The target is a barnase inhibitor from Cytophagales, or possibly one domain of it.

Target sequence: MANFRVVQSDSDLKRYADFRIARIDGQKAQTFKAFYELIARELKFPDYFEFNLESLDELLNDLDWLENDKIALYITHSDAFLSQEKSETKKAELLTILDVAAEDWKWVDEEEEGITPRELVILFQPGDAFMALLDKEEFAYDPIV

Its binding site is largely helical and rich in acidic side chains, with hydrophobic ones among them and loops at the edges. The binder is a 65-residue miniprotein with three helices.

Starting design: MKFEDLSEEDKEILRFIAYYYKLRRKGKLDFDFDLYFQYMKYMKYLYKLLGGEGLSEFVKKLARR

Co-folded model of the target and the binder:
């Protein structure tokens, strides 16, 4: 199942009742800076977060400060998400970091590395602009079943 | 599917993925978005070939010492 998953109704969220849901309201995350501030609050990022792609990648692959094993980034109002940003390339770079982090967590071997296995998924409300970006940059996504 | 059933090219791609993952996990790689893209493309390719559980099992075994 793809790491990006489209939420078609509120009942789809029942499958994620045991997840920590980091709510990324696209109306409040219209710029990269606003997104970084919002995800840092929702996931309790440590003070050394530098509000850039490299620091985001580092922290999404760490998560040691969180007790939650299952984490969902839920993007609402997806057409507003990063809508004030002009660079499609930079948007794609951010989405790649989310996708890669979600995939890498599936590969953690707790017995060998001593790292708590986690599950990371990206949920989103449907939106023409957001889904066009996913399609153009070839990010797979699936309906929640 | 067993590792021995893979082509030599597919084995090399798996070794790269496991090695790159290992370095990423240990924080030993400078950030390089071109490498992230290549890593993602190889993951997609192997995902089609092996399935999600198959890929995960091989990467875990190869990343283990």
């Amino acid at each position: 199942m793809a790491n990006f998953r489209v939420v078609q109704s509120d009942s789809d969220l029942k499958r994620y009742a045991d997840f920590r849901i980091a709510r990324i309201d696209g109306q409040k995350a219209q710029t990269f800076k606003a997104f970084y501030e919002l995800i840092a609050r929702e996931l309790k990022f440590p003070d050394y977060f530098e509000f850039n792609l490299e620091s985001l990648d580092e922290l999404l692959n760490d998560l040691d400060w969180l007790e939650n094993d299952k984490i969902a980034l839920y993007i609402t109002h997806s057409d507003a998400f990063l809508s004030q940003e002009k660079s499609e390339t930079k948007k794609a770079e951010l989405l790649t970091i989310l996708d890669v982090a979600a995939e890498d967590w599936k590969w953690v071997d707790e017995e060998e590395e001593g790292i708590t296995p986690r599950e990371l998924v990206i949920l989103f409300q449907p939106g023409d602009a957001f889904m066009a970006l996913l399609d153009k940059e070839e990010f797979a996504y699936d309906p929640i079943v | 599917m067993k590792f021995e059933d893979l082509s030599e090219e597919d084995k090399e791609i798996l070794r790269f993925i496991a090695y790159y993952y290992k370095l990423r996990r240990k924080g030993k790689l400078d950030f390089d978005f071109d490498l992230y893209f290549q890593y993602m493309k190889y993951m997609k390719y192997l995902y089609k070939l092996l399935g999600g559980e198959g890929l995960s099992e091989f990467v875990k075994k190869l990343a283990r010492r």

All structures and effects on binding here are computed, however plausible, and none is measured. Each mutant is made from the best design so far and compared with it. Substituted positions are the binder's, and the residues they contact are the target's.

Q: Binder Phe31, in a loop, rests on target Glu54 and Ile97. Tyr36, in helix 2, hydrogen-bonds to Asp57 and covers Ile97 and Val100, while Lys60, in helix 3, lies against Trp107. What does F31L+Y36N+K60R do?

A: Predicted affinity hardly moves, and the starting design stays. Leu31 makes no lasting contact and Asn36 only grazes Asp57, but Arg60 keeps Trp107 and adds a hydrogen bond to the Lys106 backbone. Binder Lys48 also pairs with Glu138, so gains may offset losses.

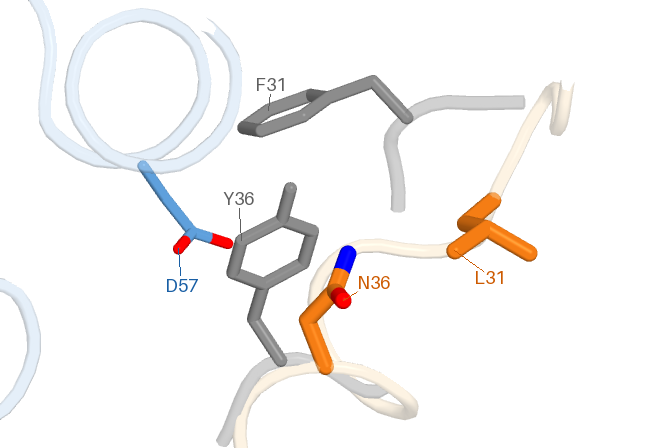
Y36N and F31L near target Asp57, with the old binder laid onto the new pose, old side chains gray, new ones orange and target residues blue. In every panel, a dashed line is a polar contact in that particular model; a bond that most other predictions lack is treated as absent in the text.

Q: Ser56, in helix 3, hydrogen-bonds to the backbone of Lys106. How does S56L fare?

A: It is predicted to be harmful and is dropped. The mutant cannot be placed reliably on the target, so its contacts offer no explanation. A branched, nonpolar side chain may simply suit this spot poorly.

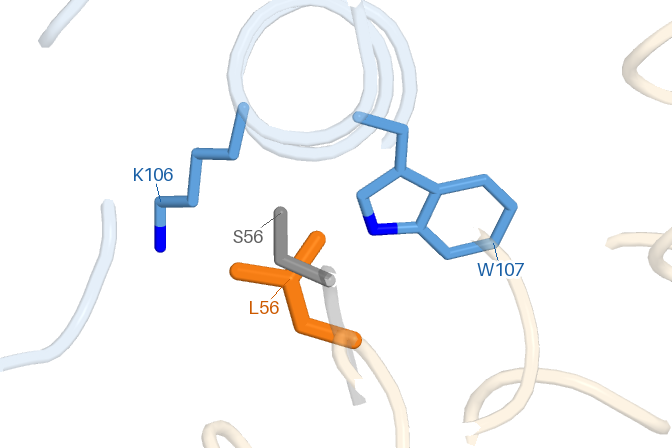
S56L with target Lys106 and Trp107.

Q: Tyr47, in helix 2, only brushes Met1 and Glu103. What follows from Y47R?

A: Predicted affinity rises, and this becomes the best design so far. Arg47 forms salt bridges with Asp99 and Glu103, and binder Lys44 gains contact with Phe139. The long, positive side chain probably makes use of an acidic pair that tyrosine left almost untouched.

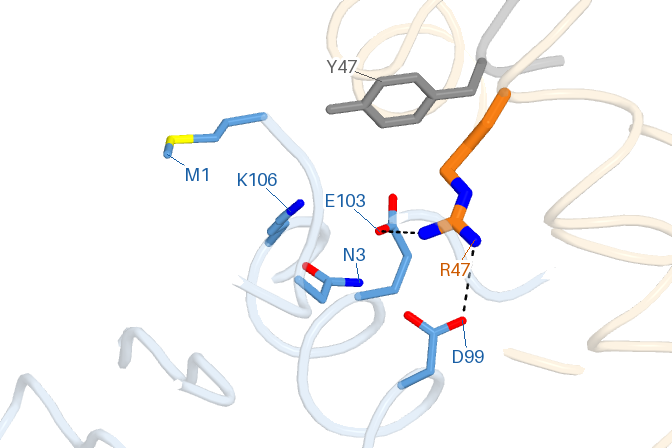
Y47R with target Met1, Asn3, Asp99, Glu103 and Lys106.

Q: In helix 2, Phe37 meets Glu93 and Thr96, and Met40 meets Thr96 and Val100. Leu55, in helix 3, touches Trp107. What is the effect of F37K+M40F+L55F?

A: The combination is predicted to be helpful and is carried forward. Lys37 forms a salt bridge with Glu93, Phe40 extends its reach to Asp99 and Phe139, and Phe55 touches Glu103 as well as Trp107. Better charge pairing and wider coverage are both plausible causes, but no single substitution can be credited.

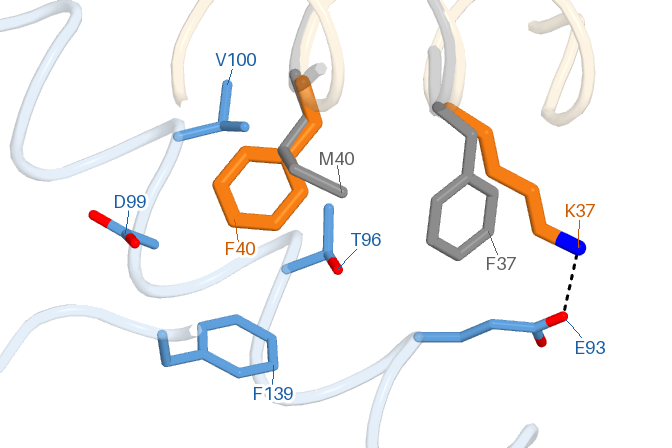
M40F and F37K with target Glu93, Thr96, Asp99, Val100 and Phe139.

Q: Val59, in helix 3, is one of several binder side chains around Trp107. What happens with V59F?

A: Predicted affinity falls sharply, so valine stays. Phe59 still touches Trp107, but binder Ile17 and Tyr39 no longer do. The larger ring seems to crowd its neighbors away from the tryptophan.

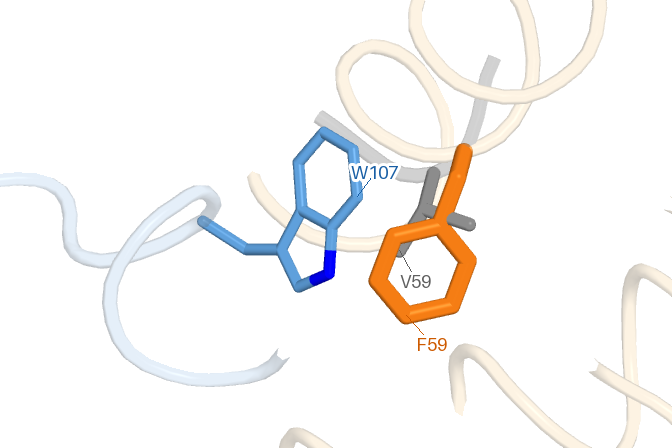
V59F with target Trp107.

Q: Arg64, near the end of helix 3, leans against Asp109. How does R64E compare?

A: The charge reversal is predicted to be harmful and is set aside. Glu64 makes only glancing contact with Glu112, and binder Lys60 shifts from Trp107 to Asp109. This acidic target loop probably repels an added carboxylate.

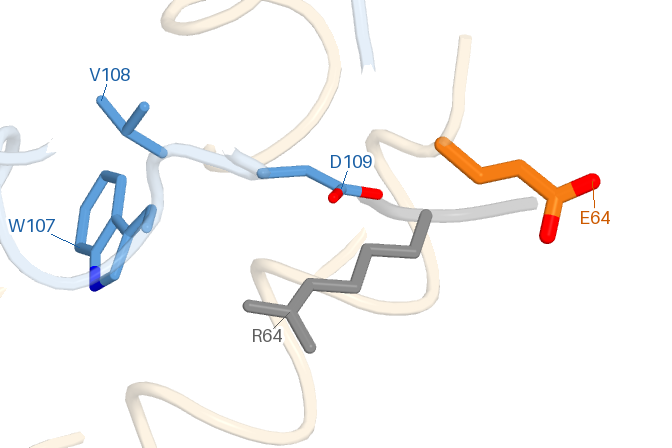
R64E with target Trp107, Val108 and Asp109.

Q: Tyr21, in helix 1, contacts Asp104 and Trp107 and hydrogen-bonds to the Val108 backbone. Tyr39, in helix 2, contacts Val100 and Trp107 and hydrogen-bonds to Asp104. What does Y21W+Y39N bring?

A: It brings a large fall in predicted affinity and is discarded. No dependable bound arrangement emerges. Enlarging one ring and removing the other may disrupt the fit around Asp104 and Trp107, though the two effects cannot be separated.

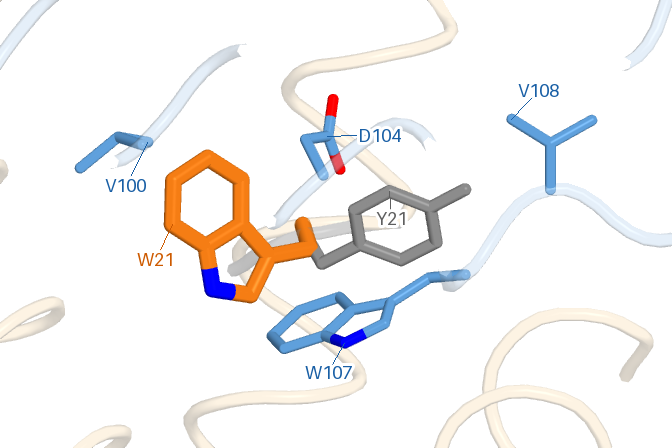
Y21W with target Val100, Asp104, Trp107 and Val108.

Q: Tyr36 now hydrogen-bonds to Asp57 and also spans Thr96, Ile97 and Val100. What about Y36M?

A: Predicted affinity falls, and the mutant is not kept. Met36 retains only Ile97, and binder Lys37 loses its salt bridge to Glu93. Binder Phe31 gains Leu53 and Ile97, which apparently does not make up for the losses in this mutant.

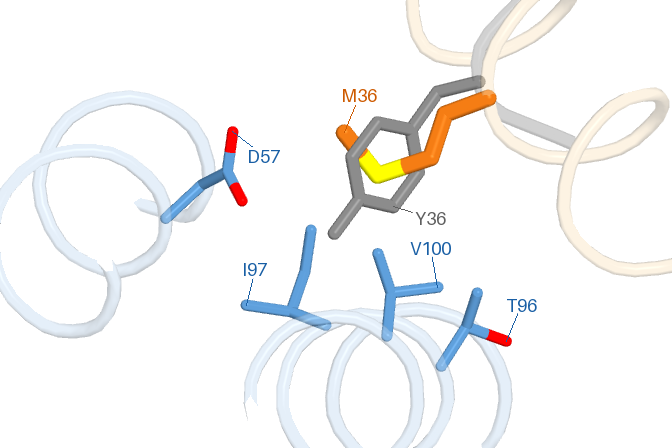
Y36M with target Asp57, Thr96, Ile97 and Val100.

Q: Tyr36 has those same contacts, and Phe55 lies against Glu103 and Trp107. What comes of Y36L+F55L?

A: The pair is predicted to be helpful and becomes the best design so far. Leu36 only skims Ile97 and Val100, while the restored Leu55 keeps Trp107. Binder Tyr21 gains a hydrogen bond to the Trp107 backbone. As with Y36M, binder Phe31 gains Leu53 and Ile97 and the Lys37 salt bridge is lost, so the contacts do not clearly explain the different outcome. Leucine may fit better at either position, but the hydrogen bond from Tyr36 is evidently dispensable here.

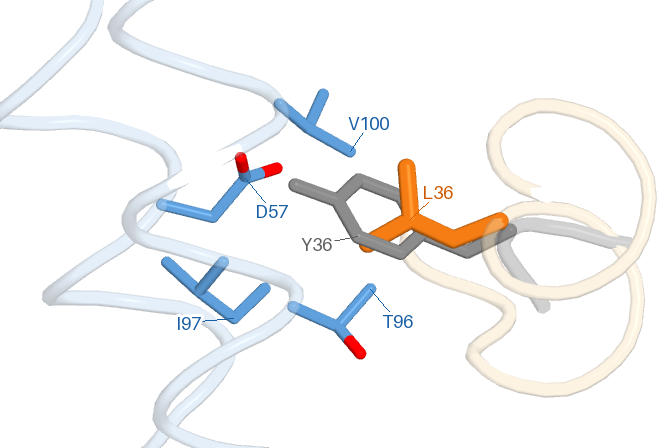
Y36L with target Asp57, Thr96, Ile97 and Val100.

Q: Tyr21 sits against Asp104 and Trp107 and now hydrogen-bonds to the backbones of Trp107 and Val108. What does Y21F do?

A: Removing the hydroxyl is predicted to be harmless but brings no gain, so tyrosine stays. Phe21 loses the hydrogen bonds yet touches Asp104, Trp107 and Val108. The ring appears to matter more than its hydroxyl.

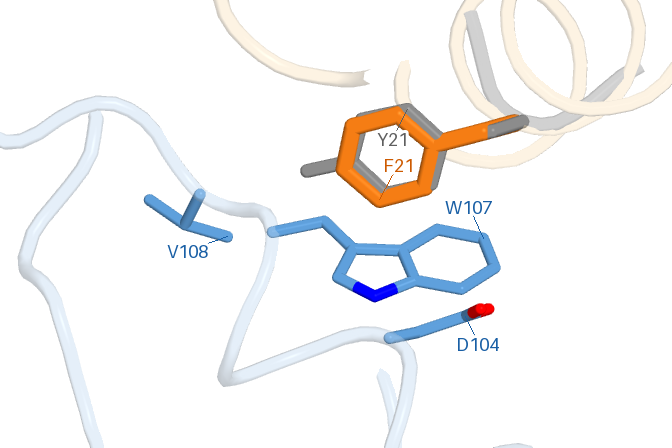
Y21F with target Asp104, Trp107 and Val108.

Q: Tyr21 holds the same place. In helix 2, Phe33 covers Glu93, Thr96 and Ile97, and Lys44 hydrogen-bonds to the Glu138 backbone. How does Y21I+F33H+K44D fare?

A: Predicted affinity falls steeply, and none of these is kept. The modelled complex is too uncertain to read for contacts. Losing the ring at 21, making 33 more polar and placing an acid near Glu138 could each contribute.

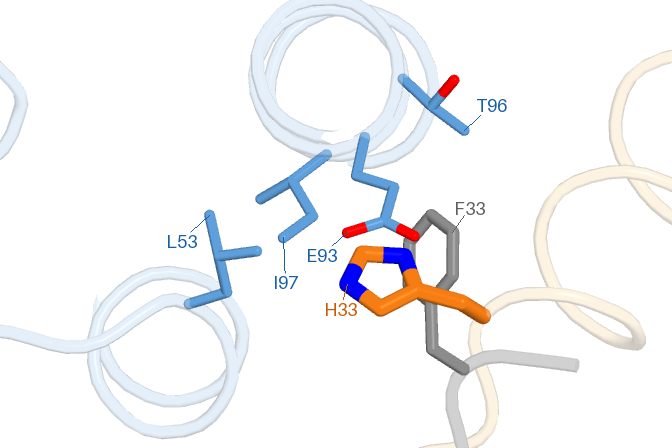
F33H with target Leu53, Glu93, Thr96 and Ile97.

Q: Tyr21 lies by Asp104 and Trp107, Arg47 bridges Asp99 and Glu103, and Lys60 touches Trp107 and Asp109. What follows from Y21M+R47K+K60Q?

A: This mutant is predicted to be very harmful and is dropped. Met21 keeps only Trp107, and Gln60 just grazes Asp109. Lys47 pairs with Glu103 alone and sits close to the like charge of target Lys106. Binder Ile17 and Tyr39 also leave Trp107. Weaker enclosure of the tryptophan and poorer charge pairing may share the blame.

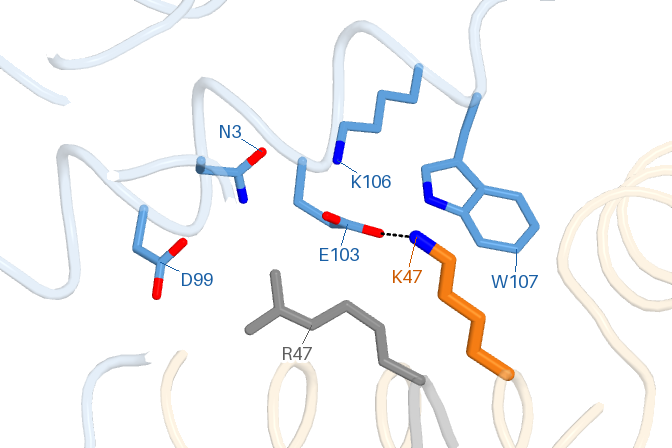
R47K with target Asn3, Asp99, Glu103, Lys106 and Trp107.

Q: Phe33 rests across Glu93, Thr96 and Ile97. What is the effect of F33M?

A: Predicted affinity rises, making this the best design so far. Met33 keeps Glu93 and Thr96 and gives up Ile97, while binder Lys37 regains its salt bridge with Glu93. The slimmer, flexible side chain may leave room for that pair to form.

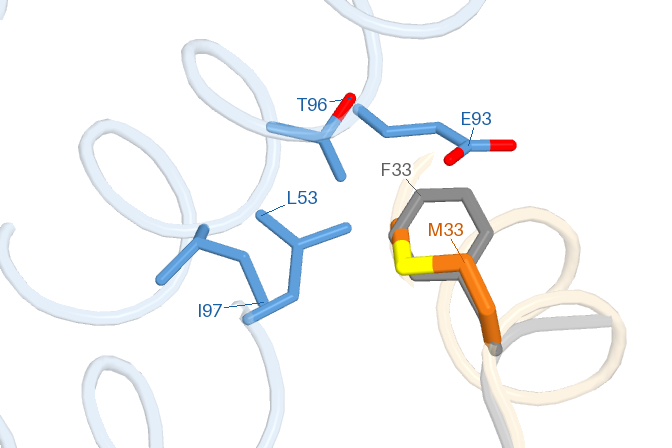
F33M with target Leu53, Glu93, Thr96 and Ile97.

Q: Tyr21 contacts Asp104, Trp107 and Val108, and Phe31 now spreads over Leu53, Glu54, Asp57 and Ile97. What happens with Y21M+F31H?

A: A large fall in predicted affinity rules the pair out. Met21 again keeps only Trp107, and His31 only Glu54. Histidine may be too polar for Leu53 and Ile97, but its cost is unclear: the change at 21 could account for the fall, and an earlier mutant with Leu31 held level.

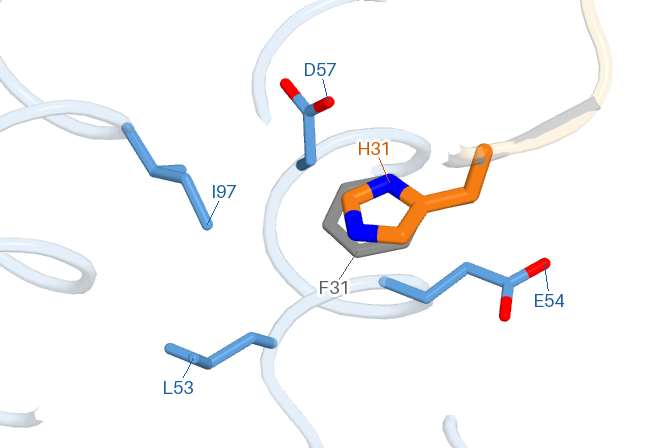
F31H with target Leu53, Glu54, Asp57 and Ile97.

Q: Tyr21 still lies against Asp104 and Trp107, and Arg47 pairs with Asp99 and Glu103. How does Y21V+R47Y compare?

A: It is predicted to be strongly harmful and is not adopted. Neither Val21 nor Tyr47 stays in contact with the target. Binder Tyr39 loses Trp107, and binder Phe40 loses Thr96 and Phe139. Undoing Y47R probably costs something, and valine is likely too short to replace the ring at 21.

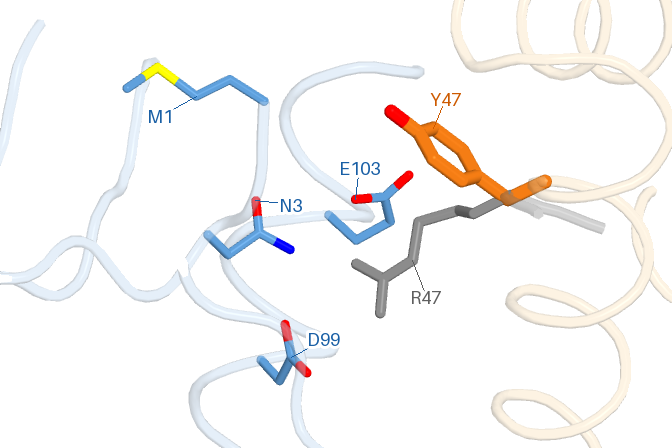
R47Y with target Met1, Asn3, Asp99 and Glu103.

Q: Ser56 makes its hydrogen bond to the Lys106 backbone. What does S56E do?

A: Predicted affinity is essentially unchanged, and serine is retained. Glu56 loses the hydrogen bond and lies against Lys106 and Trp107. Neither that bond nor a small side chain seems necessary, so the result with Leu56 may reflect its branching or lack of polarity. The nearby target lysine may help accommodate an acid.

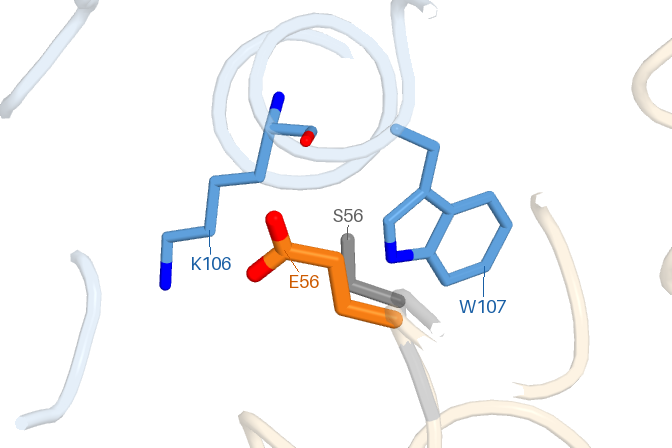
S56E with target Lys106 and Trp107.

Q: Arg25, in helix 1, touches Ile115. What comes of R25Y?

A: The substitution is predicted to be harmful, so arginine stays. Tyr25 keeps Ile115 and even adds a hydrogen bond to Glu112, so the contacts do not account for the result. A positive charge near this acidic loop may be useful even without a direct salt bridge.

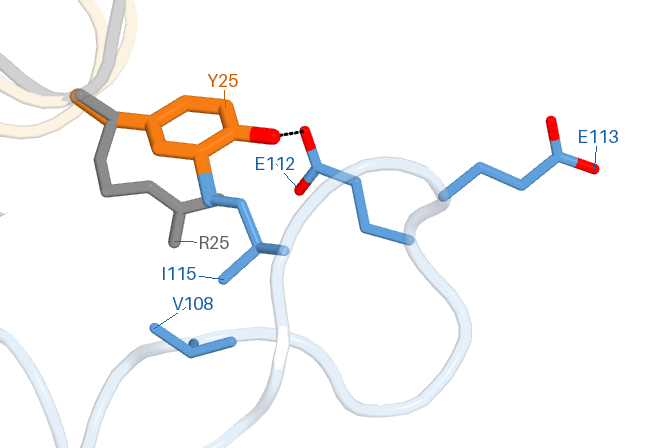
R25Y with target Val108, Glu112, Glu113 and Ile115.

Q: Tyr21 rests on Asp104 and Trp107 and hydrogen-bonds to the Trp107 and Val108 backbones. How does Y21K fare?

A: Predicted affinity falls a long way, and the mutant is rejected. Lys21 touches only Trp107 and makes no salt bridge to Asp104, while binder Ser56 loses its hydrogen bond. Taken with Y21F, this suggests that the position needs a flat, six-membered ring, for which a positive charge is no substitute.

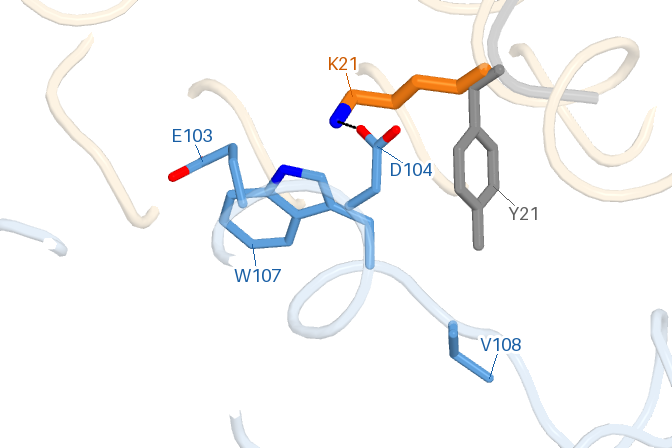
Y21K with target Glu103, Asp104, Trp107 and Val108.

The best design overall carries F33M+Y36L+F37K+M40F+Y47R, with Leu55 back as it began. Its predicted affinity is far higher than that of the starting design, and its interface is modelled with confidence.

Final design: MKFEDLSEEDKEILRFIAYYYKLRRKGKLDFDMDLLKQYFKYMKYLRKLLGGEGLSEFVKKLARR

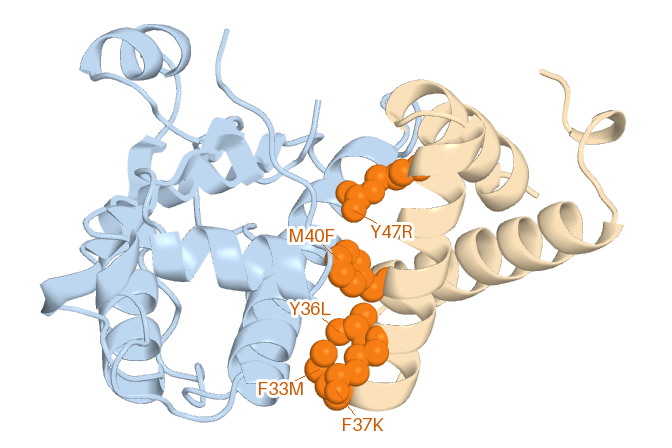
The whole final complex, with the target pale blue, the binder pale orange and side chains that differ from the start as orange spheres.

The predictions favor a binder that encloses target Trp107, using Ile17, Tyr21, Tyr39, Met43, Leu55, Val59 and Lys60. Position 21 does best with tyrosine or phenylalanine. Every mutant with anything else there fares much worse, although only lysine is tested alone. Further along the interface, binder Phe31, Met33, Leu36 and Phe40 provide nonpolar cover for target Leu53, Thr96, Ile97, Val100 and Phe139, with methionine preferred to phenylalanine at 33.

The predictions also favor positive side chains facing the target's acids. The clearest case is Arg47 at Asp99 and Glu103. The final model also pairs Arg24 with Asp57 and Asp104, Lys37 with Glu93, and Arg64 with Asp109. Position 56 accepts either polar residue tried, serine or glutamate. The changes to avoid are a bulky ring at 59, lysine at 21, an acid at 64, tyrosine in place of Arg25, methionine at 36 and leucine at 56.